# Mutational analysis of a nanobody designed against a DUF721 protein

The target was a DUF721 domain-containing protein from Aureispira.

Target sequence: MGFDIERENKKLRYRRTNDAPVGSVILRMLKAYGIEDKYFEARAKQLWHETMGPTISGYTQNIYVKNRKLYITISSASLRQEISYSKEKIRTFINEGIGQDFIKAVMIW

Starting nanobody, numbered sequentially along the chain: QVQLVESGGGLVQAEGSLRLSCLVSGDISRYLFWGWYRQAPGKQREFVARILGDRFTEYADSVRGRFTISKDNSKKTLYLQMGSLQPEDTAVYYCRLDGPRGYWGQGTQVTVSS

Here is the predicted structure of the unmutated complex.
Amino acid sequence: MGFDIERENKKLRYRRTNDAPVGSVILRMLKAYGIEDKYFEARAKQLWHETMGPTISGYTQNIYVKNRKLYITISSASLRQEISYSKEKIRTFINEGIGQDFIKAVMIW
Amino acid sequence: QVQLVESGGGLVQAEGSLRLSCLVSGDISRYLFWGWYRQAPGKQREFVARILGDRFTEYADSVRGRFTISKDNSKKTLYLQMGSLQPEDTAVYYCRLDGPRGYWGQGTQVTVSS
Repeated sequence: MGFDIERENKKLRYRRTNDAPVGSVILRMLKAYGIEDKYFEARAKQLWHETMGPTISGYTQNIYVKNRKLYITISSASLRQEISYSKEKIRTFINEGIGQDFIKAVMIW
Repeated sequence: QVQLVESGGGLVQAEGSLRLSCLVSGDISRYLFWGWYRQAPGKQREFVARILGDRFTEYADSVRGRFTISKDNSKKTLYLQMGSLQPEDTAVYYCRLDGPRGYWGQGTQVTVSS
């Protein structure tokens, strides 16, 4: 029973379509304690580095979230320009990975 | 929903060349990377090459200088030009739209004989 591509793709599709959003109770608690930005910042950092790999992570100087905006600073001008064409794709994969439409915009510096 | 169909594999002699193609269909708006991976019998799947946007490419050290990744956005097709092939390049090659929840193609067999 070797590697089963159909099964693996089904698992990946299932995770995307069935990634549960942060529950409403948890979300209310995060808002009540004023840590919502910090919580989702940590998850966004993890997703970014896992997705982008070591080379792009090496060019990534800072990642933070403020007022539901994700800020990413990139030291390489050519990489920064290439990534800036993909802001909406970045917003989408980050929000899907954290399980809710929290990030409203992506800012590339 | 995304579908990936690889083609272009086959049997080739050492030092030979092949070009793999991957036709992509469906909603690709959420994917940053288009890439190739491979898996030899009894081994773990390994990264071969990927492209970010139109121009930012990365290659595994074992294939750098011999393989070239490219894509044609109008045809929604990803390519892997493989040159100077050796028996250790024998594997099933997979196309992938890479990301936290990326999709895999079905794979195409490449066999390099000595």

All structures and binding outcomes below were computational predictions, and none was measured experimentally.

## F56T and P100A

In the starting nanobody, Phe56 in CDR2 packed against the target's Ile56, Leu79 and Glu82, while Pro100 in CDR3 lay against target Leu47 and Phe93. The F56T/P100A mutant was expected to reduce affinity and was dropped. No reliable bound structure emerged. Threonine probably covered less of the hydrophobic surface than phenylalanine, although the effects of the mutations could not be separated.

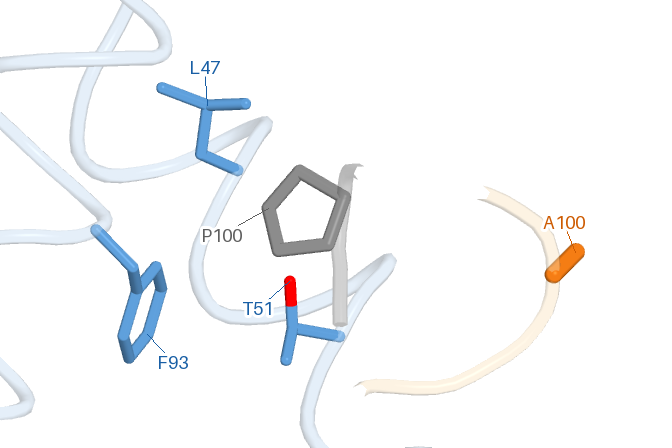
P100A is overlaid on the earlier pose, with the old side chain in gray, the new one in orange and target Leu47, Thr51 and Phe93 in blue. These views use one predicted model apiece and draw its polar contacts as dashes; the text goes by what most predictions agree on, which may be fewer bonds.

## F33H and P100A

P100A was next paired with F33H, which replaced a CDR1 ring resting on target Thr51, Met52 and Ile56. This pair was also expected to reduce affinity, so the starting sequence remained the working design. The binding mode was uncertain. Polar histidine may have suited this largely nonpolar patch poorly, but the shared P100A mutation could equally have been responsible.

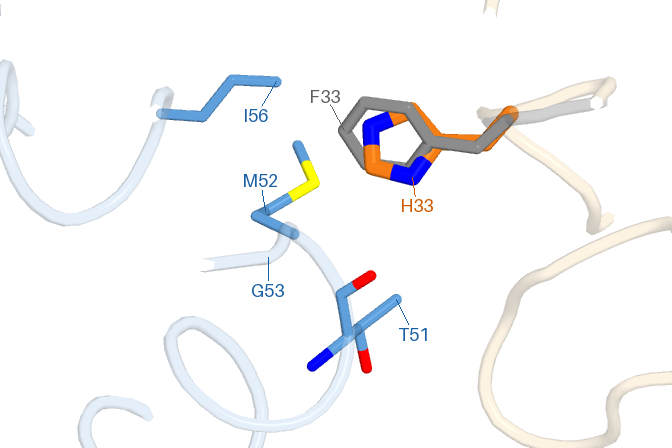
F33H is shown with target Thr51, Met52, Gly53 and Ile56.

## R55S and P100G

R55S replaced a CDR2 arginine that formed a salt bridge with target Glu82, and P100G removed the proline touching target Leu47 and Phe93. The mutant was expected to enhance affinity and became the working design. Ser55 hydrogen-bonded to target Glu82 through both backbone and side chain, whereas Gly100 made no stable contact. The nanobody's Arg30 lost its packing on target Thr92. A short polar residue may have allowed CDR2 to sit closer, or glycine may have relaxed CDR3. The proline's contacts appeared dispensable.

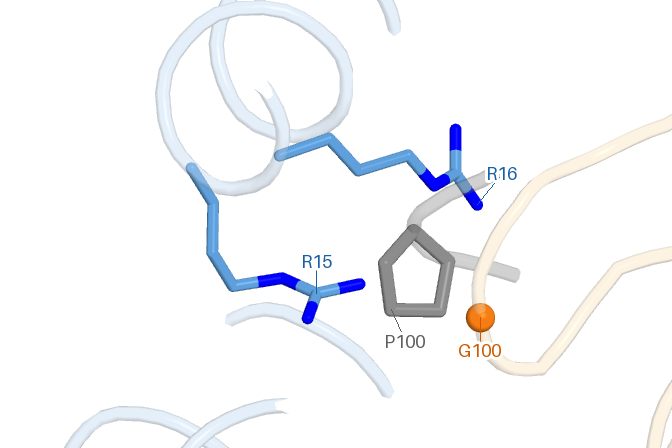
P100G is shown near target Arg15 and Arg16, with the old binder overlaid on the new pose.

## R30L, L52F, G53I and D54E

Arg30 in CDR1 formed a salt bridge with target Glu96. In CDR2, Leu52 only grazed target Ile56, Leu79, Glu82 and Ile83, Gly53 barely reached target Glu82, and Asp54 bonded to that glutamate through its backbone. Together, R30L, L52F, G53I and D54E were expected to enhance affinity, and all were carried forward.

Leu30 packed on target Thr92 and Glu96, Phe52 on target Met52, Ile56, Leu79 and Ile83, and Ile53 on target Ile83 and Ser86. Glu54 preserved the backbone bond. Nanobody Phe56 and Tyr94 also gained contacts with target Thr55 and Phe3, respectively. The larger CDR2 side chains plausibly filled a loosely packed hydrophobic surface between the target's helices, though no mutation was tested alone.

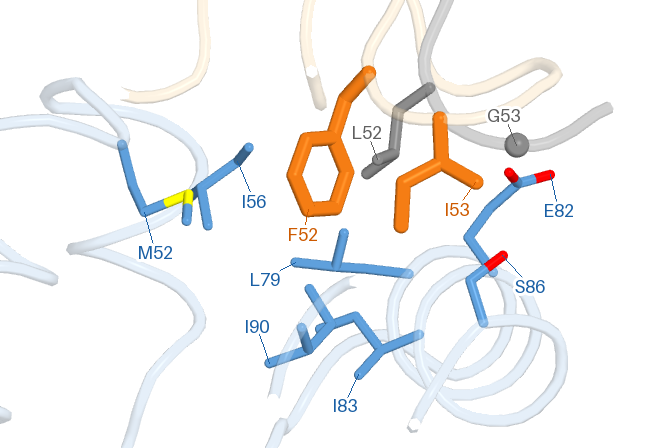
L52F and G53I are shown with target Met52, Ile56, Leu79, Ile83 and Ser86.

## L32I

L32I altered the branching of a CDR1 side chain that packed against target Lys89, Ile90 and Phe93. Affinity was expected to remain about the same, and the working design kept leucine. Ile32 touched the same residues, consistent with its similar size and hydrophobicity. Changes elsewhere may have offset one another: for example, nanobody Phe52 reached target Ile90, while nanobody Phe33 left target Ile56.

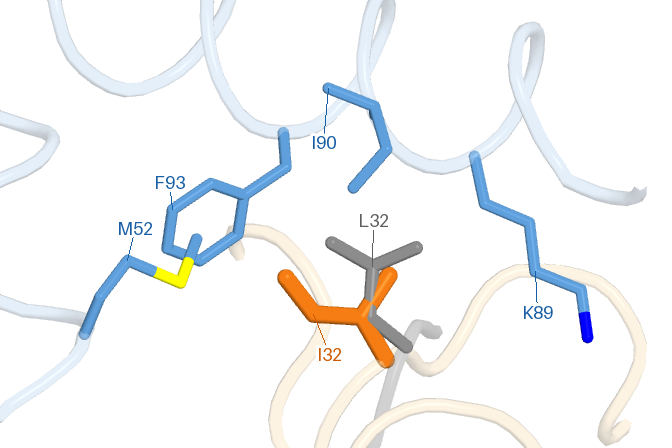
L32I is shown with target Met52, Lys89, Ile90 and Phe93.

## L32F, F33N, I53S and G102R

These mutations replaced Leu32 (on target Lys89, Ile90 and Phe93), Phe33 (on target Met52 and Ile56), Ile53 (on target Ile83 and Ser86) and CDR3 Gly102, which skimmed target Leu12. The combination was expected to reduce affinity and was not retained.

Phe32 no longer reached target Ile90. Asn33 hydrogen-bonded to the backbone of target Thr51, Ser53 bonded to target Glu82, and Arg102 hardly touched target Glu50. Backbone-mediated bonds from nanobody Arg50, Glu54 and Ser55 disappeared. The new polar contacts apparently did not compensate for these losses and the reduced hydrophobic packing.

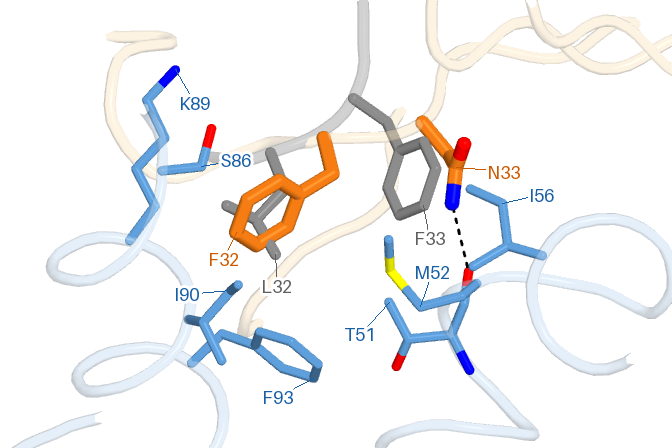
L32F and F33N are shown with target Thr51, Met52, Ile56, Lys89, Ile90 and Phe93.

## Y31H, L32G, F33W and E54R

In CDR1, Tyr31 brushed target Lys89, Leu32 packed on target Lys89, Ile90 and Phe93, and Phe33 covered target Met52 and Ile56. The backbone of Glu54 bonded to target Glu82. Introducing Y31H, L32G, F33W and E54R was expected to reduce affinity sharply, and the mutant was discarded. It could not be placed reliably on the target. Glycine may have left a cavity at position 32 while tryptophan crowded the adjacent site, but neither effect was isolated.

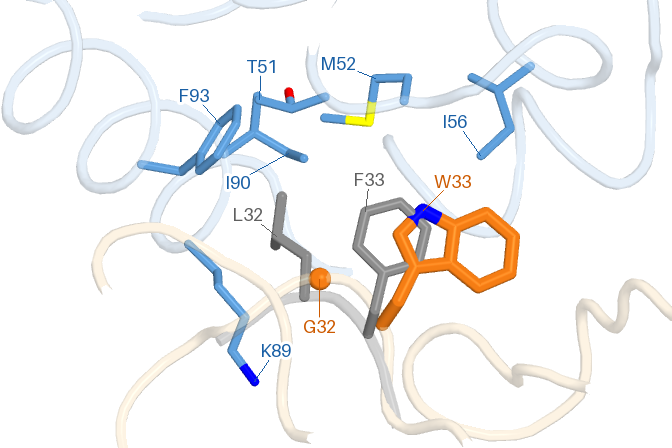
F33W and L32G are overlaid on the earlier pose beside target Met52, Ile56, Lys89, Ile90 and Phe93.

## R50K, I53Y, E58L and R101K

In CDR2, Arg50 bonded to the backbone of target Met52, Ile53 packed on target Ile83 and Ser86, and Glu58 rested on target Thr55. Arg101 in CDR3 lay against target Arg16 and formed a salt bridge with target Asp19. R50K, I53Y, E58L and R101K together were expected to reduce affinity greatly, leaving the working design unchanged. Without a dependable structure, the cause remained unclear. Tyrosine may have been too bulky at position 53, and lysine offers fewer hydrogen-bond donors than arginine.

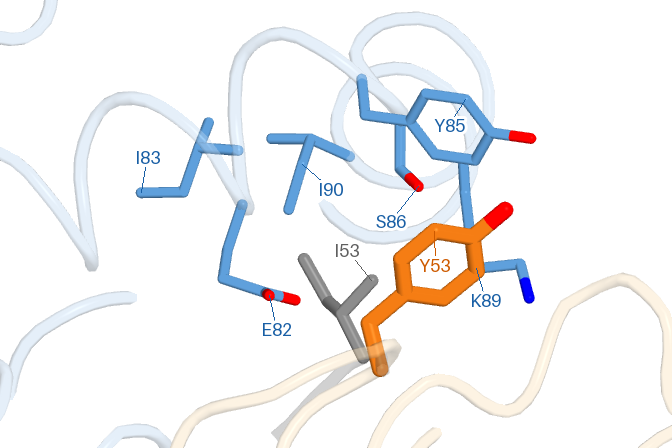
I53Y is overlaid on the earlier pose near target Glu82, Ile83, Tyr85 and Ser86.

## L30R, I53G, E54D and G102D

L30R, I53G and E54D restored starting residues in place of Leu30 (on target Thr92 and Glu96), Ile53 (on target Ile83 and Ser86) and Glu54 (backbone-bonded to target Glu82). G102D added a charge where glycine had grazed target Leu12. Reduced affinity was expected, and the mutant was set aside.

The nanobody shifted, and its Tyr94 and Arg101 lost packing contacts. Arg30 regained the salt bridge with target Glu96 and Asp54 kept the backbone bond, but Gly53 scarcely touched the target and Asp102 found no steady partner. Hydrophobic packing thus seemed more valuable than the salt bridge, although G102D confounded the comparison.

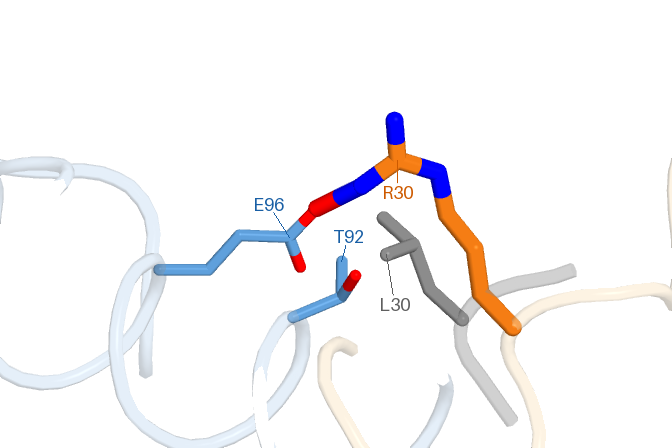
L30R is shown with target Thr92 and Glu96.

## F33A and G99F

F33A removed the ring lying on target Met52 and Ile56, and G99F added one in CDR3, where glycine had lightly touched target Phe93. The exchange was expected to reduce affinity and was not adopted. Phe99 packed on target Thr51, Met52 and Phe93, but Ala33 made no lasting contact, and nanobody Arg50 lost its bond to the backbone of target Met52. A ring supplied from CDR3 apparently could not substitute for the one in CDR1.

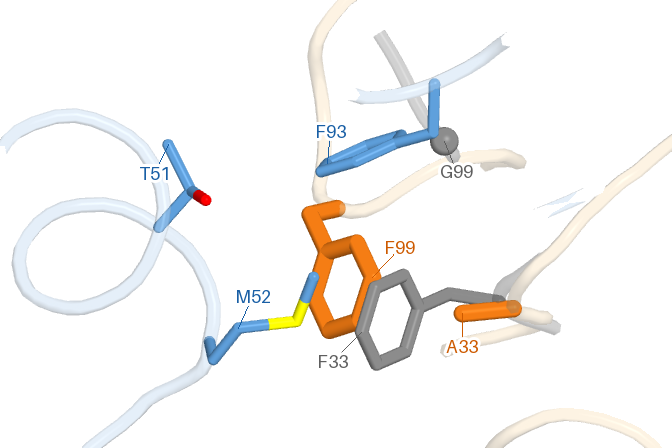
G99F and F33A are shown with target Thr51, Met52 and Phe93, with the old binder overlaid on the new pose.

## L32Y

L32Y alone replaced the leucine contacting target Lys89, Ile90 and Phe93. It was expected to reduce affinity substantially, so leucine stayed. No credible complex was obtained. Because isoleucine had been tolerated, the site probably lacked room for a large, rigid ring bearing a hydroxyl group.

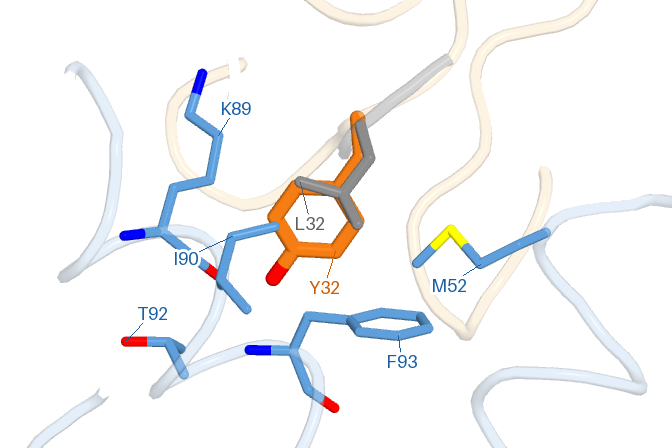
L32Y is overlaid on the earlier pose among target Met52, Lys89, Ile90, Thr92 and Phe93.

## L30Y, R50K, I53L and S55R

This mutant changed Leu30 (on target Thr92 and Glu96), Arg50 (bonded to the target Met52 backbone), Ile53 (on target Ile83 and Ser86) and Ser55 (bonded to target Glu82). It was expected to reduce affinity and went no further.

In a shifted pose, Tyr30 had no stable contact, Lys50 bonded to the backbone of target Thr51, and Leu53 packed on target Glu82, Ile83 and Ser86. Arg55 re-formed its salt bridge with target Glu82. Nanobody Phe33 lost target Ile56, and nanobody Phe56 traded target Thr55 and Tyr59 for Ser78. The larger residues may have displaced the loops at a cost the salt bridge did not repay.

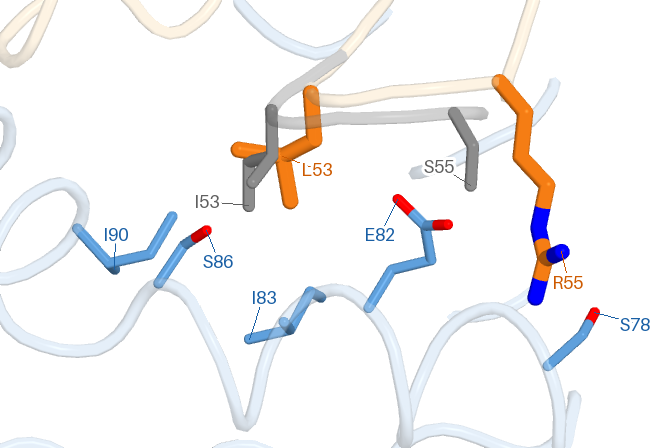
I53L and S55R are shown with target Ser78, Glu82, Ile83 and Ser86.

## S55Y and R101D

S55Y replaced the serine bonded to target Glu82, and R101D reversed the charge of the arginine contacting target Arg16 and Asp19. The pair was expected to reduce affinity markedly and was rejected. Tyr55 packed on target Glu82 and kept the backbone bond, but not the side-chain bond. Asp101 merely brushed target Arg15, and nearby nanobody Tyr103 and Trp104 lost contacts with target Arg13 and Asn9. Repulsion from target Asp19 may have loosened CDR3, with the lost serine bond adding to the penalty.

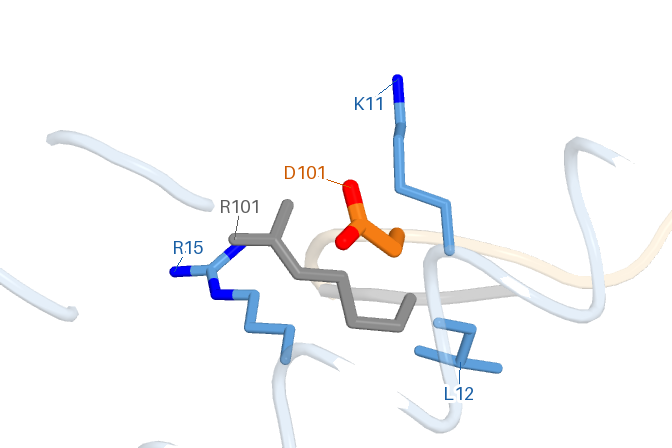
R101D is shown near target Lys11, Leu12 and Arg15, with the old binder overlaid on the new pose.

## L32S

L32S placed a small polar residue where leucine packed against target Lys89, Ile90 and Phe93. This mutation was expected to reduce affinity severely and was not kept. The bound position was poorly defined. Serine presumably left the hydrophobic site unfilled, which, together with L32I and L32Y, pointed to a need for a medium-sized aliphatic side chain.

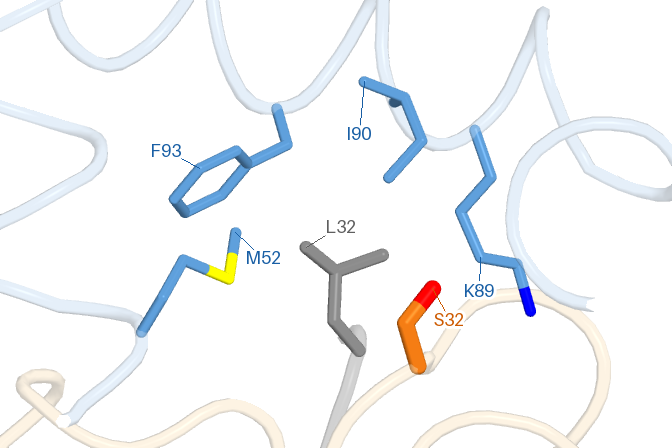
L32S is overlaid on the earlier pose among target Met52, Lys89, Ile90 and Phe93.

## W34Y

W34Y changed a CDR1 tryptophan that had no stable contact with the target. The mutation was expected to enhance affinity and entered the working design. Tyr34 made no steady contact either, but the pose shifted. Nanobody Tyr31 gained a backbone bond to target Lys89, Phe33 moved from target Ile56 to Phe93, and Arg50 bonded to the backbone of target Thr51. Meanwhile, nanobody Ile53 and Phe56 lost target Ser86 and Thr55, respectively. The benefit was probably indirect, perhaps arising because a smaller ring let CDR1 settle differently.

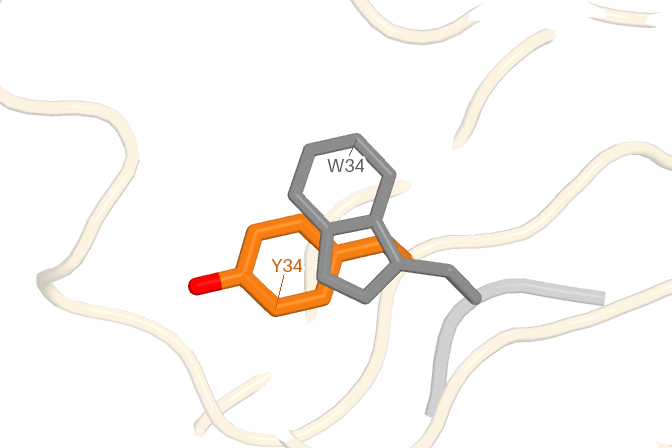
W34Y is shown with no target residue close enough to be drawn.

## S55K and G99A

S55K lengthened the residue hydrogen-bonded to target Glu82, and G99A added a methyl group where glycine skimmed target Lys89 and Phe93. Affinity was expected to be greatly reduced, and neither mutation was retained. No trustworthy pose was found. Lysine may have been too long to reproduce serine's close bonding, or alanine may have strained CDR3.

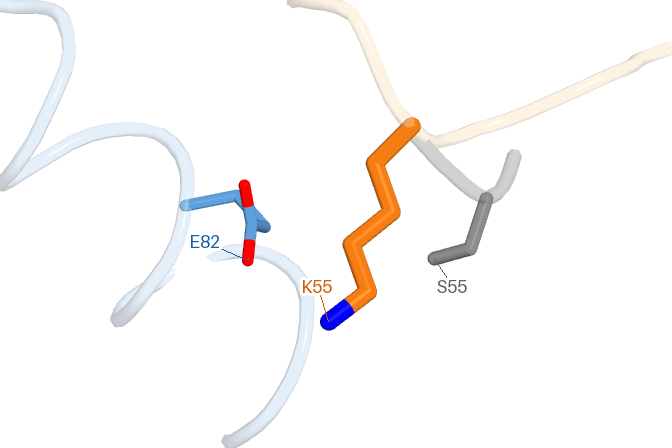
S55K is shown beside target Glu82.

## Final design

The best design carried R30L, W34Y, L52F, G53I, D54E, R55S and P100G. It was expected to enhance affinity greatly relative to the starting nanobody, although its interface was predicted with only moderate confidence.

Final sequence: QVQLVESGGGLVQAEGSLRLSCLVSGDISLYLFYGWYRQAPGKQREFVARIFIESFTEYADSVRGRFTISKDNSKKTLYLQMGSLQPEDTAVYYCRLDGGRGYWGQGTQVTVSS

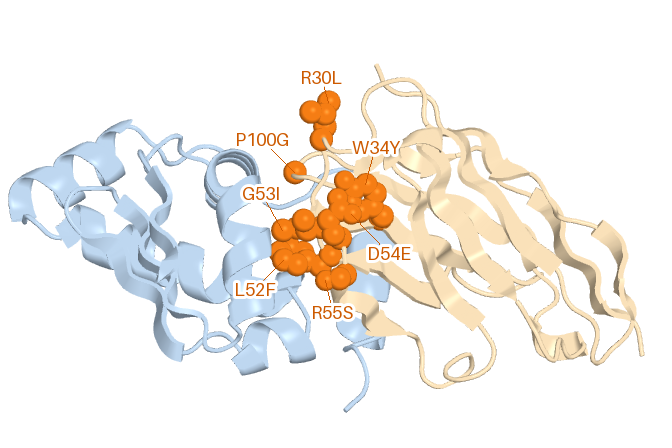
The final complex is shown with the target in pale blue, the binder in pale orange and side chains differing from the start as orange spheres.

## What the predictions favored

The predictions favored close hydrophobic packing from CDR1 and CDR2. Nanobody position 32 needed leucine or isoleucine against target Lys89, Ile90 and Phe93. The best design also placed Phe33 on target Met52 and Phe93, Phe52 on target Met52, Ile56, Leu79 and Ile83, Ile53 on target Glu82 and Ile83, and Phe56 on target Ser78, Leu79 and Glu82.

Hydrogen bonds bordered this core. Nanobody Ser55 and the Glu54 backbone engaged target Glu82, Arg50 bound the backbone of target Thr51 and Met52, and Glu58 bonded to target Thr55. The backbones of nanobody Ser29 and Tyr31 engaged target Lys89, while framework Tyr37 and Phe47 contacted target Glu8 and Phe3, respectively. Tyrosine was preferred to tryptophan at nanobody position 34, despite making no steady contact.

The clearest residues to avoid were tyrosine and serine at nanobody position 32. Replacing Phe33, Gly99 or Arg101, or placing a large residue at position 55, was also disfavored, though only in combination with other mutations. Mutants that restored salt bridges to target Glu82 or Glu96 had lower predicted affinity, suggesting that shape fit mattered more here than added charge pairing.